User: A tryptophan stands out in the site this nanobody is modelled against, on the 3-hydroxymyristoyl/3-hydroxydecanoyl-(acyl carrier protein) dehydratase of Ruminobacter.

The target sequence is MNLPDFGKSEVSENSLRIQARFPEKLDWFNGHFEYRKIFPGVGQLYVISRLAEKFFGINLNTDGVSFDTVKYNHMIFPETEAVISISVGNGSLSFVIADASDESMIYSQGKISFGK

The starting binder is DVQLVESGGGLVQAGGSLRLSCAASGFTVSDSSMYWGRQAPGKGREWVSGILGGSDFRAYASSVKGRFTISRDNAKNTLYLQMNNLKPEDTALYYCAKDGGFYLDPPDYWGQGTQVTVSS

A model of the two together, with the target as the first chain:
Amino acid sequence: MNLPDFGKSEVSENSLRIQARFPEKLDWFNGHFEYRKIFPGVGQLYVISRLAEKFFGINLNTDGVSFDTVKYNHMIFPETEAVISISVGNGSLSFVIADASDESMIYSQGKISFGK
Amino acid sequence: DVQLVESGGGLVQAGGSLRLSCAASGFTVSDSSMYWGRQAPGKGREWVSGILGGSDFRAYASSVKGRFTISRDNAKNTLYLQMNNLKPEDTALYYCAKDGGFYLDPPDYWGQGTQVTVSS
């Protein structure tokens, strides 16, 4: 299992807001940090890429794609409940992964350029 | 015991190429998310490229996209960074790391680094 459990979503032409829970059973948590199970940063980018493909038809696994201004602010631990927000426009995608109960707590955020 | 040993750095002229290696022991590279980072003198650490464990998903910072390629050799338990069209701003100490997320501090398992110096 390589994706979070997705919950309620609010979708428009150019935006997505979706609830996500990161269950301990995810393969990413079974890594080699036995003292601390953390959802890896590249895994977060993978999740964003899968949501972009599903909801906007955007393939982020190509040579024309770059990851700009990605910031990993806080670790995502098992059973974290988050809200993922994606906005699309002008050949780029912005994302925020925030805590579901306190959206001022940002786990990660960034911009992905794909239309150059 | 987890160990990461970087190699392949050196002095190269602008436009040249280098291939960095990160030999891993104590864990399986193919099952782990890993990344390359770099630190130039007097600057903070910069995330360069990552590869997702158990998949073909790879990500690159915009400063290196199209010039750098991350890869792994599961038989040798080794991570690579192919660096092409090198520029003076690529001069830095390069580290591989086991990815617990790229946070302000380095992860618990990272190597000593290998120096890359690009002359103009």
């Amino acid at each position: 299992m390589n994706l979070p459990d997705f919950g309620k979503s609010e979708v428009s032409e150019n935006s997505l807001r979706i609830q996500a829970r990161f269950p301990e059973k995810l393969d990413w948590f079974n890594g080699h940090f036995e003292y601390r199970k953390i959802f890896p940063g590249v895994g977060q980018l993978y999740v964003i890429s899968r949501l972009a493909e599903k909801f906007f038809g955007i393939n982020l696994n190509t040579d024309g794609v770059s990851f700009d201004t990605v910031k990993y602010n806080h670790m995502i631990f098992p059973e974290t409940e988050a809200v993922i927000s994606i906005s699309v426009g002008n050949g780029s995608l912005s994302f925020v992964i925030a805590d579901a109960s306190d959206e001022s707590m940002i786990y990660s955020q960034g911009k992905i350029s794909f239309g150059k | 015991d987890v160990q990461l040993v970087e190699s392949g750095g050196g002095l190269v002229q602008a436009g040249g190429s280098l291939r960095l290696s990160c030999a891993a022991s104590g864990f399986t590279v193919s099952d782990s998310s890993m990344y390359w980072g770099r630190q130039a003198p007097g600057k903070g650490r910069e995330w360069v490229s990552g590869i997702l464990g158990g998949s073909d998903f790879r990500a690159y910072a915009s400063s290196v996209k199209g010039r750098f390629t991350i890869s792994r050799d599961n038989a040798k338990n080794t991570l690579y960074l192919q660096m092409n069209n090198l520029k003076p701003e690529d001069t830095a100490l390069y580290y591989c790391a086991k990815d617990g997320g790229f946070y302000l501090d380095p992860p618990d398992y990272w190597g000593q680094g290998t120096q890359v110096t690009v002359s103009s």

How should I read your answers?

Advisor: Every binding verdict comes from a predicted interface, so structures and outcomes alike are computed, not measured. Numbering is sequential along each chain, not by an antibody scheme. Mutations are always in the binder, and each candidate is compared with the working design, the best so far.

User: F57 in CDR2 rests against target V42, L45, Y46 and S49. Would F57Y likely compromise the binder's hold?

Advisor: Yes, severely: predicted binding is far weaker, and no reliable pose emerges. The added hydroxyl may be hard to bury against this largely nonpolar helix face.

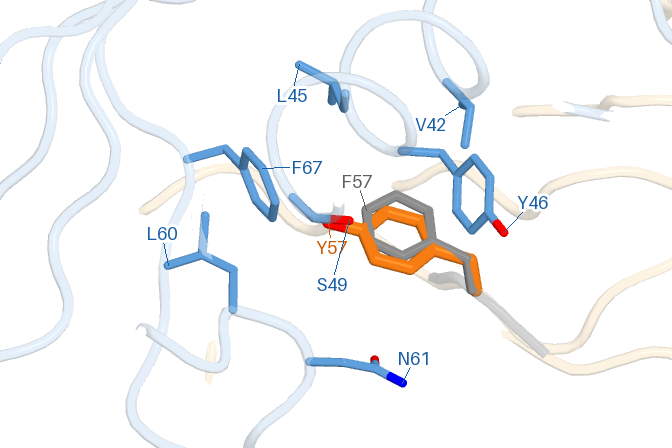
F57Y overlaid on the earlier pose, with the old side chain gray, the new one orange, and target residues including V42, L45 and Y46 blue. Only one of the repeated predictions is pictured each time, with dashes for its possible hydrogen bonds; a bond that most other predictions lack is treated as absent in the text.

User: Binder I51 grazes target V42, F57 covers that helix, and D99 touches target P40 while hydrogen bonding to the G41 and V42 backbone. Which way do I51M, F57V and D99A together shift affinity?

Advisor: Sharply downward, by prediction, with no dependable pose. Losing both the ring and the hydrogen bonds could explain it, but their effects cannot be separated here.

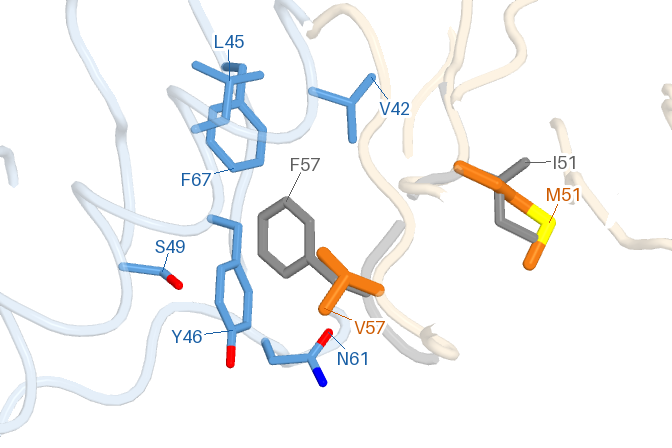
F57V and I51M overlaid on the earlier pose, near target V42, L45 and Y46.

User: Binder G50 just reaches target V42, and Y109 leans on target F33. Does a candidate with G50R and Y109K bind more tightly than the working design?

Advisor: No, modelled binding is much weaker and the placement uncertain. Arginine may crowd the interface, or lysine may replace the aromatic contact poorly.

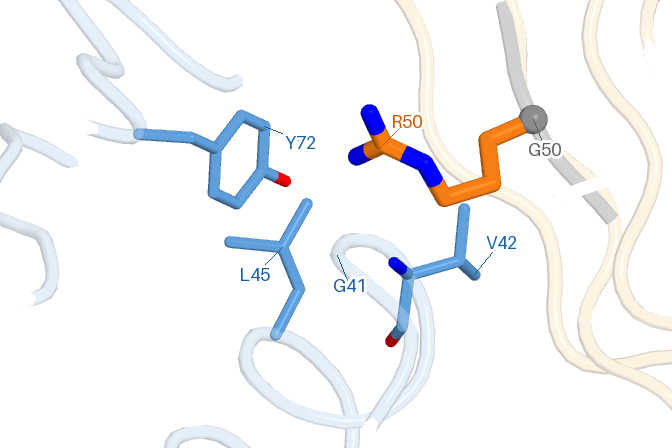
G50R overlaid on the earlier pose, near target G41, V42, L45 and Y72.

User: S33 in CDR1 sits against target P40. Would you expect S33L to loosen the hold?

Advisor: Yes, the predicted hold loosens greatly, leaving no trustworthy pose. The space beside the proline is probably too small for leucine.

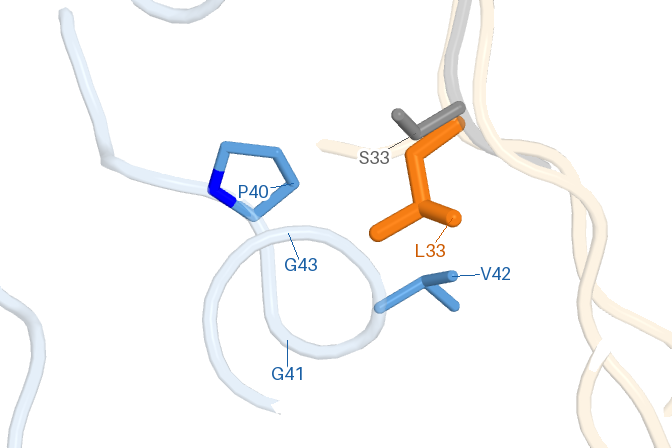
S33L overlaid on the earlier pose, beside target P40 through G43.

User: In CDR3, D99 bonds to the target backbone and Y103 lies against target Y72. Would D99L with Y103I compromise binding?

Advisor: Yes, badly, according to the prediction, which settles on no clear pose. Leucine cannot make aspartate's side-chain hydrogen bonds and isoleucine lacks a ring, so either could be responsible.

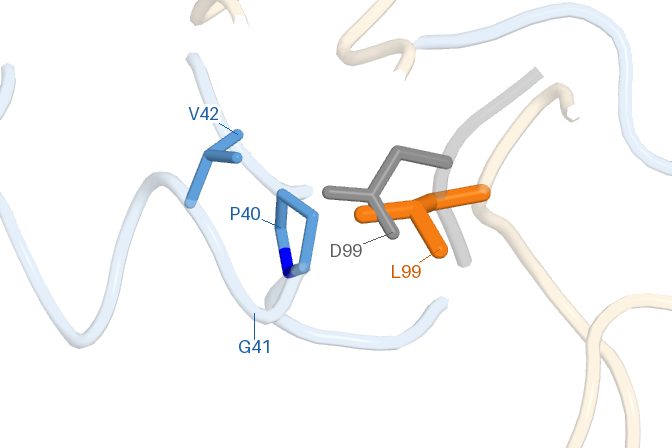
D99L beside target P40, G41 and V42.

User: D99K alone reverses the charge facing target P40, G41 and V42. Which way does affinity move?

Advisor: Downward; computed affinity drops steeply, and the pose is unreliable. Target G41 and V42 begin a helix, where exposed backbone NH groups probably welcome a carboxylate. Lysine's side chain cannot accept their hydrogen bonds.

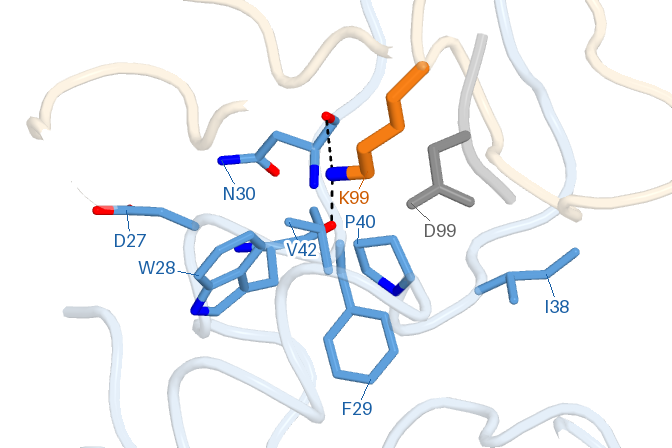
D99K with target W28, N30, P40 and V42.

User: Binder K98 hydrogen bonds to the backbone of target H32, and D99 meets that helix end. Does a candidate with K98Y and D99M bind more tightly?

Advisor: No, it is predicted to bind far more weakly, without a settled pose. Both sets of hydrogen bonds are presumably disrupted, though losing the aspartate might suffice.

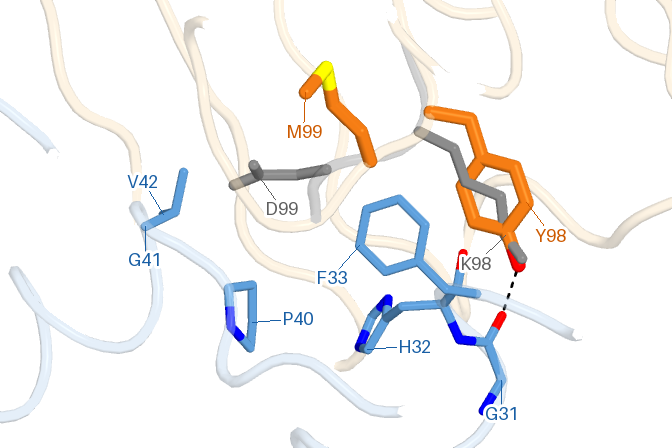
D99M and K98Y near target H32, F33, G41 and V42.

User: Binder T28 makes no lasting target contact, while S33 adjoins target P40. Would T28S with S33M loosen the hold?

Advisor: Yes, the modelled hold is much looser, with no credible placement. Methionine may be too bulky here, like leucine, although this pair does not isolate it.

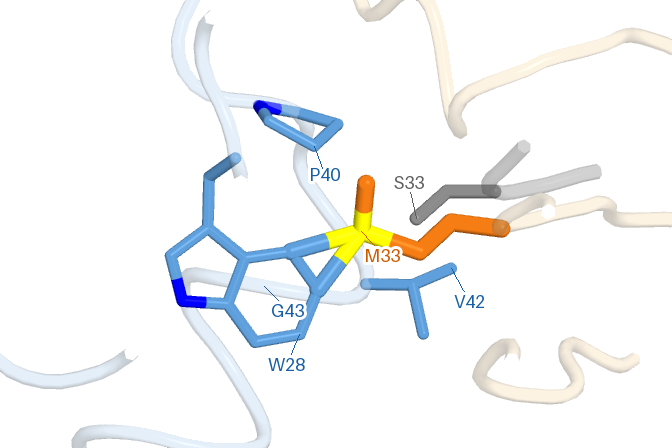
S33M near target W28, P40, V42 and G43.

User: Binder S33 meets target P40, and binder Y103 meets target Y72. Would S33A with Y103F compromise the hold?

Advisor: Unlikely; the hold is predicted to tighten, and both mutations enter the working design. Each keeps its partner. Binder Y109 gains contact with target Y35, while binder K98 loses its bond to target H32. Both mutations remove a hydroxyl, which may make burial easier, but neither can be credited alone.

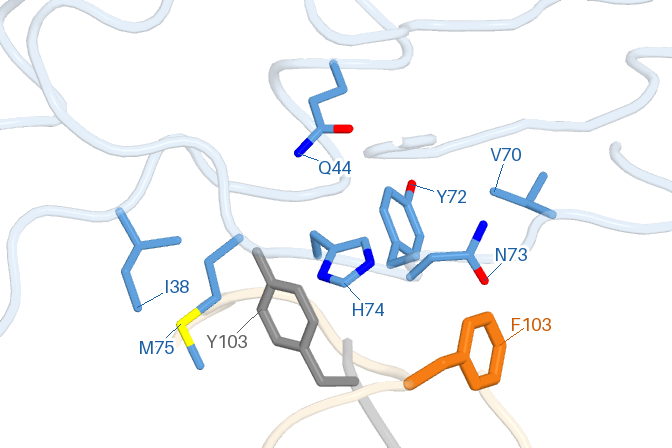
Y103F near target Y72, N73, H74 and M75.

User: L104 in CDR3 has no consistent target contact. Predict the direction in which L104I shifts affinity.

Advisor: Upward; predicted affinity rises, and the mutation is carried forward. I104 now touches target R36 and M75. Binder Y35 gains contact with target V42 and hydrogen bonds to the G41 and V42 backbone, while binder Y109 leaves target Y35. Branching closer to the backbone may seat the loop better.

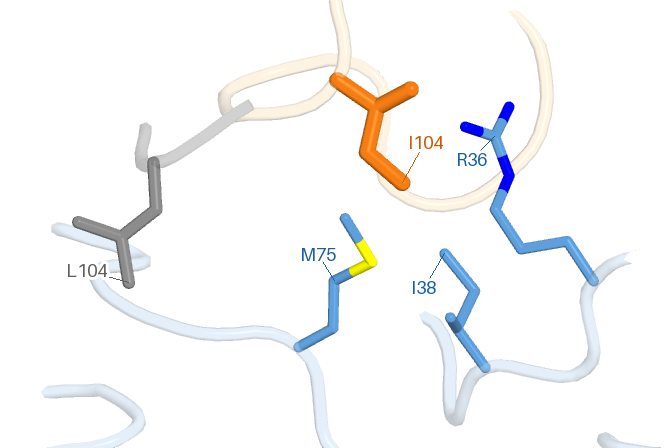
L104I near target R36, I38 and M75, with the old binder overlaid on the new pose.

User: In CDR2, I51 brushes target V42 and A59 rests on target F67. Does a candidate with I51Q and A59W bind more tightly?

Advisor: No, computed binding is far weaker, and no convincing pose appears. Tryptophan may overfill the space beside target F67, or glutamine may unsettle the binder's own packing.

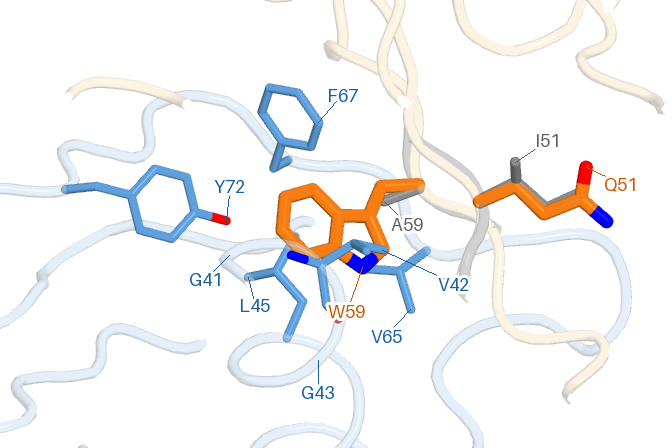
A59W and I51Q overlaid on the earlier pose, near target V42, V65 and F67.

User: Binder G53 grazes target W28, R58 pairs backbone to backbone with target V65, and G100 skims target I38 and G41. Would G53K, R58K and G100P together loosen the hold?

Advisor: No, they tighten it in the prediction, and all three join the working design. K53 lies along target D27 and W28 and hydrogen bonds to the D27 and N30 backbone. K58 keeps the backbone pairing, and P100 meets target F33. Binder K98 touches target H32 and regains its bond there, and binder D99 picks up contact with target P40, while binder Y35 loses its recent contacts. Lysine's reach and proline's stiffness may both help, but their shares are unknown.

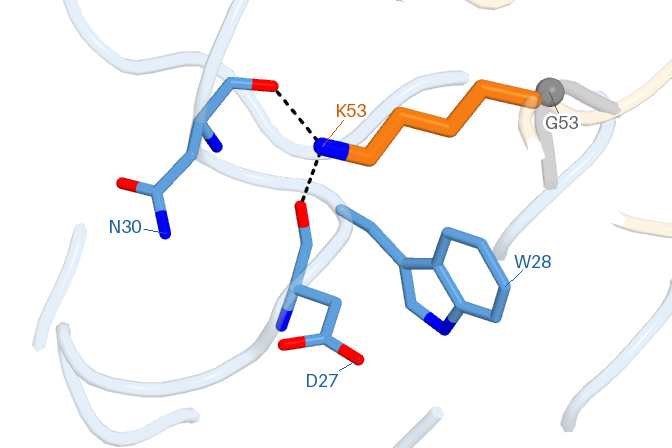
G53K beside target D27, W28 and N30.

User: Binder F57 now touches target N61 and V65 as well as V42, L45, Y46 and S49. Would F57D compromise the hold?

Advisor: Yes, the expected loss is large, and the pose becomes uncertain. Aspartate probably gives up the ring's packing while placing a charge on a mostly nonpolar surface.

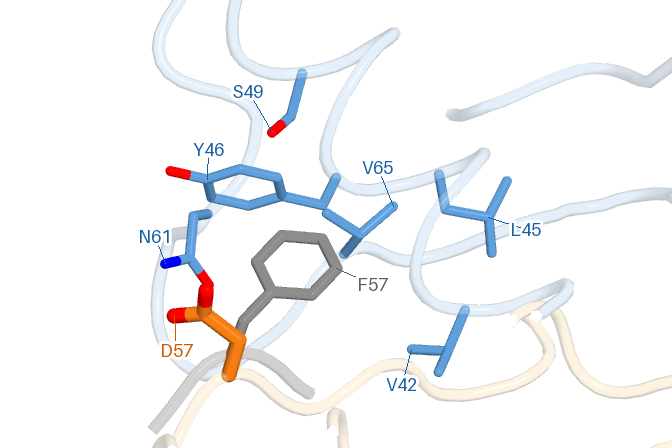
F57D overlaid on the earlier pose, near target V42, L45, Y46 and V65.

User: V29 in CDR1 has no regular contact with the target. Which way does V29I shift affinity?

Advisor: Neither way; predicted affinity is about the same, so the working design keeps valine. I29 also lacks a stable contact, which may explain the indifference. Binder F102 trades target N73 and H74 for Y72.

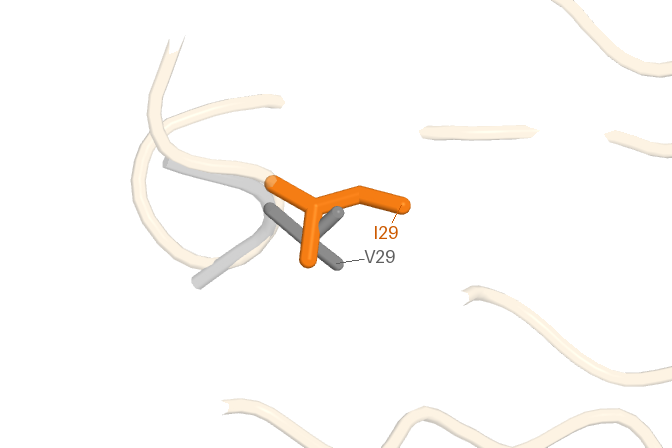
V29I, with no target residue close enough to be drawn.

User: Binder D99 sits against target P40 and G41, still bonded to the G41 and V42 backbone. Does a candidate with D99L alone bind more tightly?

Advisor: No, predicted binding is far weaker, with no dependable pose. Leucine resembles aspartate in shape, which suggests that the carboxylate's hydrogen bonds matter more than filling the space.

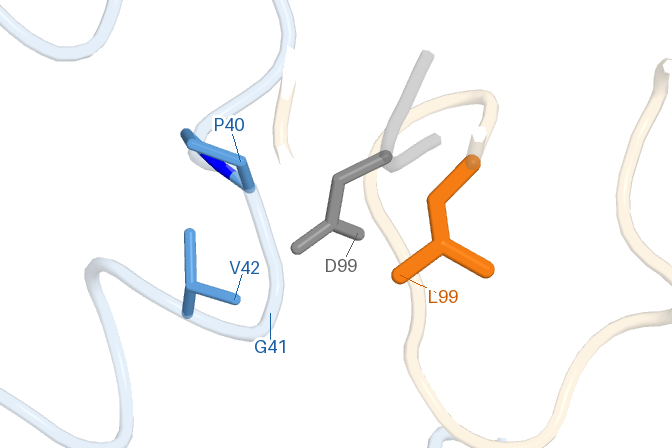
D99L with target P40, G41 and V42.

User: Binder F57 spans the target helix, N61 and V65. Would you expect the uncharged F57Q to loosen the hold?

Advisor: Yes, the computed hold loosens greatly, and the placement is unclear. Together with tyrosine, valine and aspartate, this suggests that the patch prefers a large, wholly nonpolar side chain.

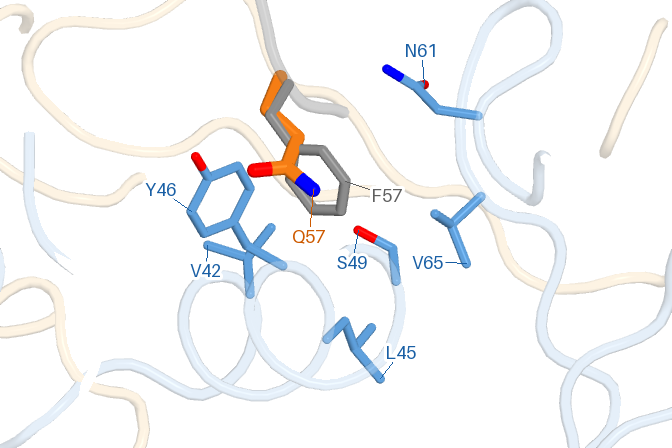
F57Q overlaid on the earlier pose, near target L45, Y46, N61 and V65.

User: Binder A33 touches target P40, and binder P100 touches target F33. Would A33D with P100A compromise binding?

Advisor: Yes, heavily in the prediction, which yields no firm pose. Aspartate may bury a charge near the binder's own D99, and alanine may relax CDR3. Either could contribute.

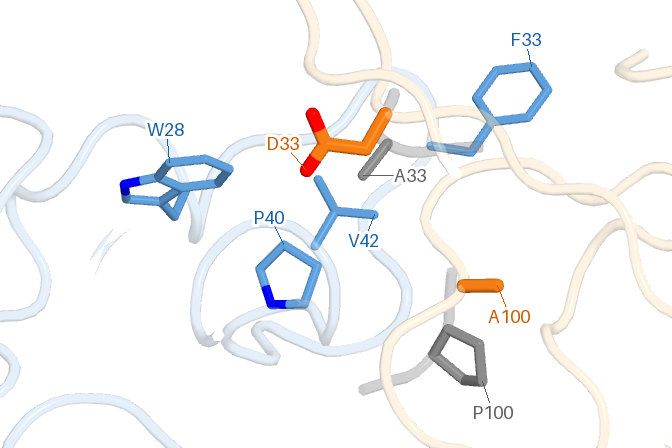
A33D and P100A near target W28, F33, P40 and V42.

User: Binder D31 grazes target N30 and G31. Binder G101 lightly touches target F39, P40, G41, Q44, Y72, H74 and M75, and binder Y109 rests on target F33. Which way do D31G, G101R and Y109V shift affinity?

Advisor: Far downward, by prediction, with no reliable pose. Arginine may not fit where glycine is so enclosed, though the other two mutations could also matter.

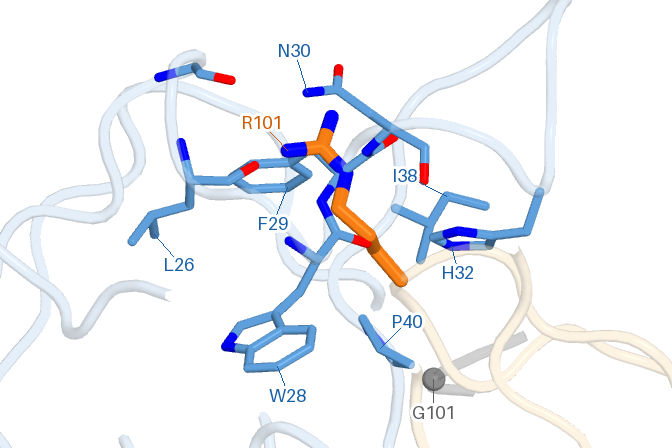
G101R overlaid on the earlier pose, near target F29, H32, I38 and P40.

User: Which design is best overall?

Advisor: The one carrying S33A, G53K, R58K, G100P, Y103F and L104I. It is predicted to bind far better than the starting binder, and its interface is modelled with confidence.

Its sequence is DVQLVESGGGLVQAGGSLRLSCAASGFTVSDSAMYWGRQAPGKGREWVSGILKGSDFKAYASSVKGRFTISRDNAKNTLYLQMNNLKPEDTALYYCAKDPGFFIDPPDYWGQGTQVTVSS

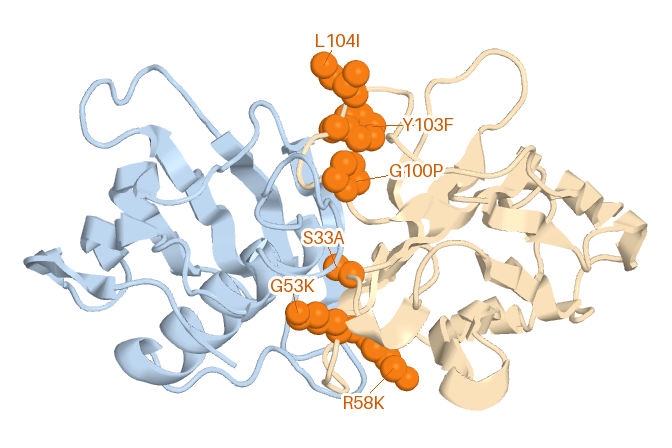
The whole final complex, with the target pale blue, the binder pale orange, and side chains that differ from the start as orange spheres.

User: What does this target want from a binder?

Advisor: The predictions favor two anchors on one target helix: aspartate at binder position 99, accepting hydrogen bonds from the target G41 and V42 backbone, and phenylalanine at 57, covering target V42, L45 and Y46. They also favor a small residue at binder position 33, against target P40, and isoleucine over leucine at 104, reaching target R36 and M75.

Binder K53 against target W28, P100 against target F33, and F103 against target Y72 belong to favored combinations, although none is tested alone. Backbone pairing of binder K58, Y60 and S62 with the target strand at V65 and F67 extends the modelled interface.

The predictions argue against adding polarity at binder position 57, removing the carboxylate at 99, or adding bulk at 33. Large side chains at 50, 59 and 101 also look risky, though that evidence comes only from combined mutations.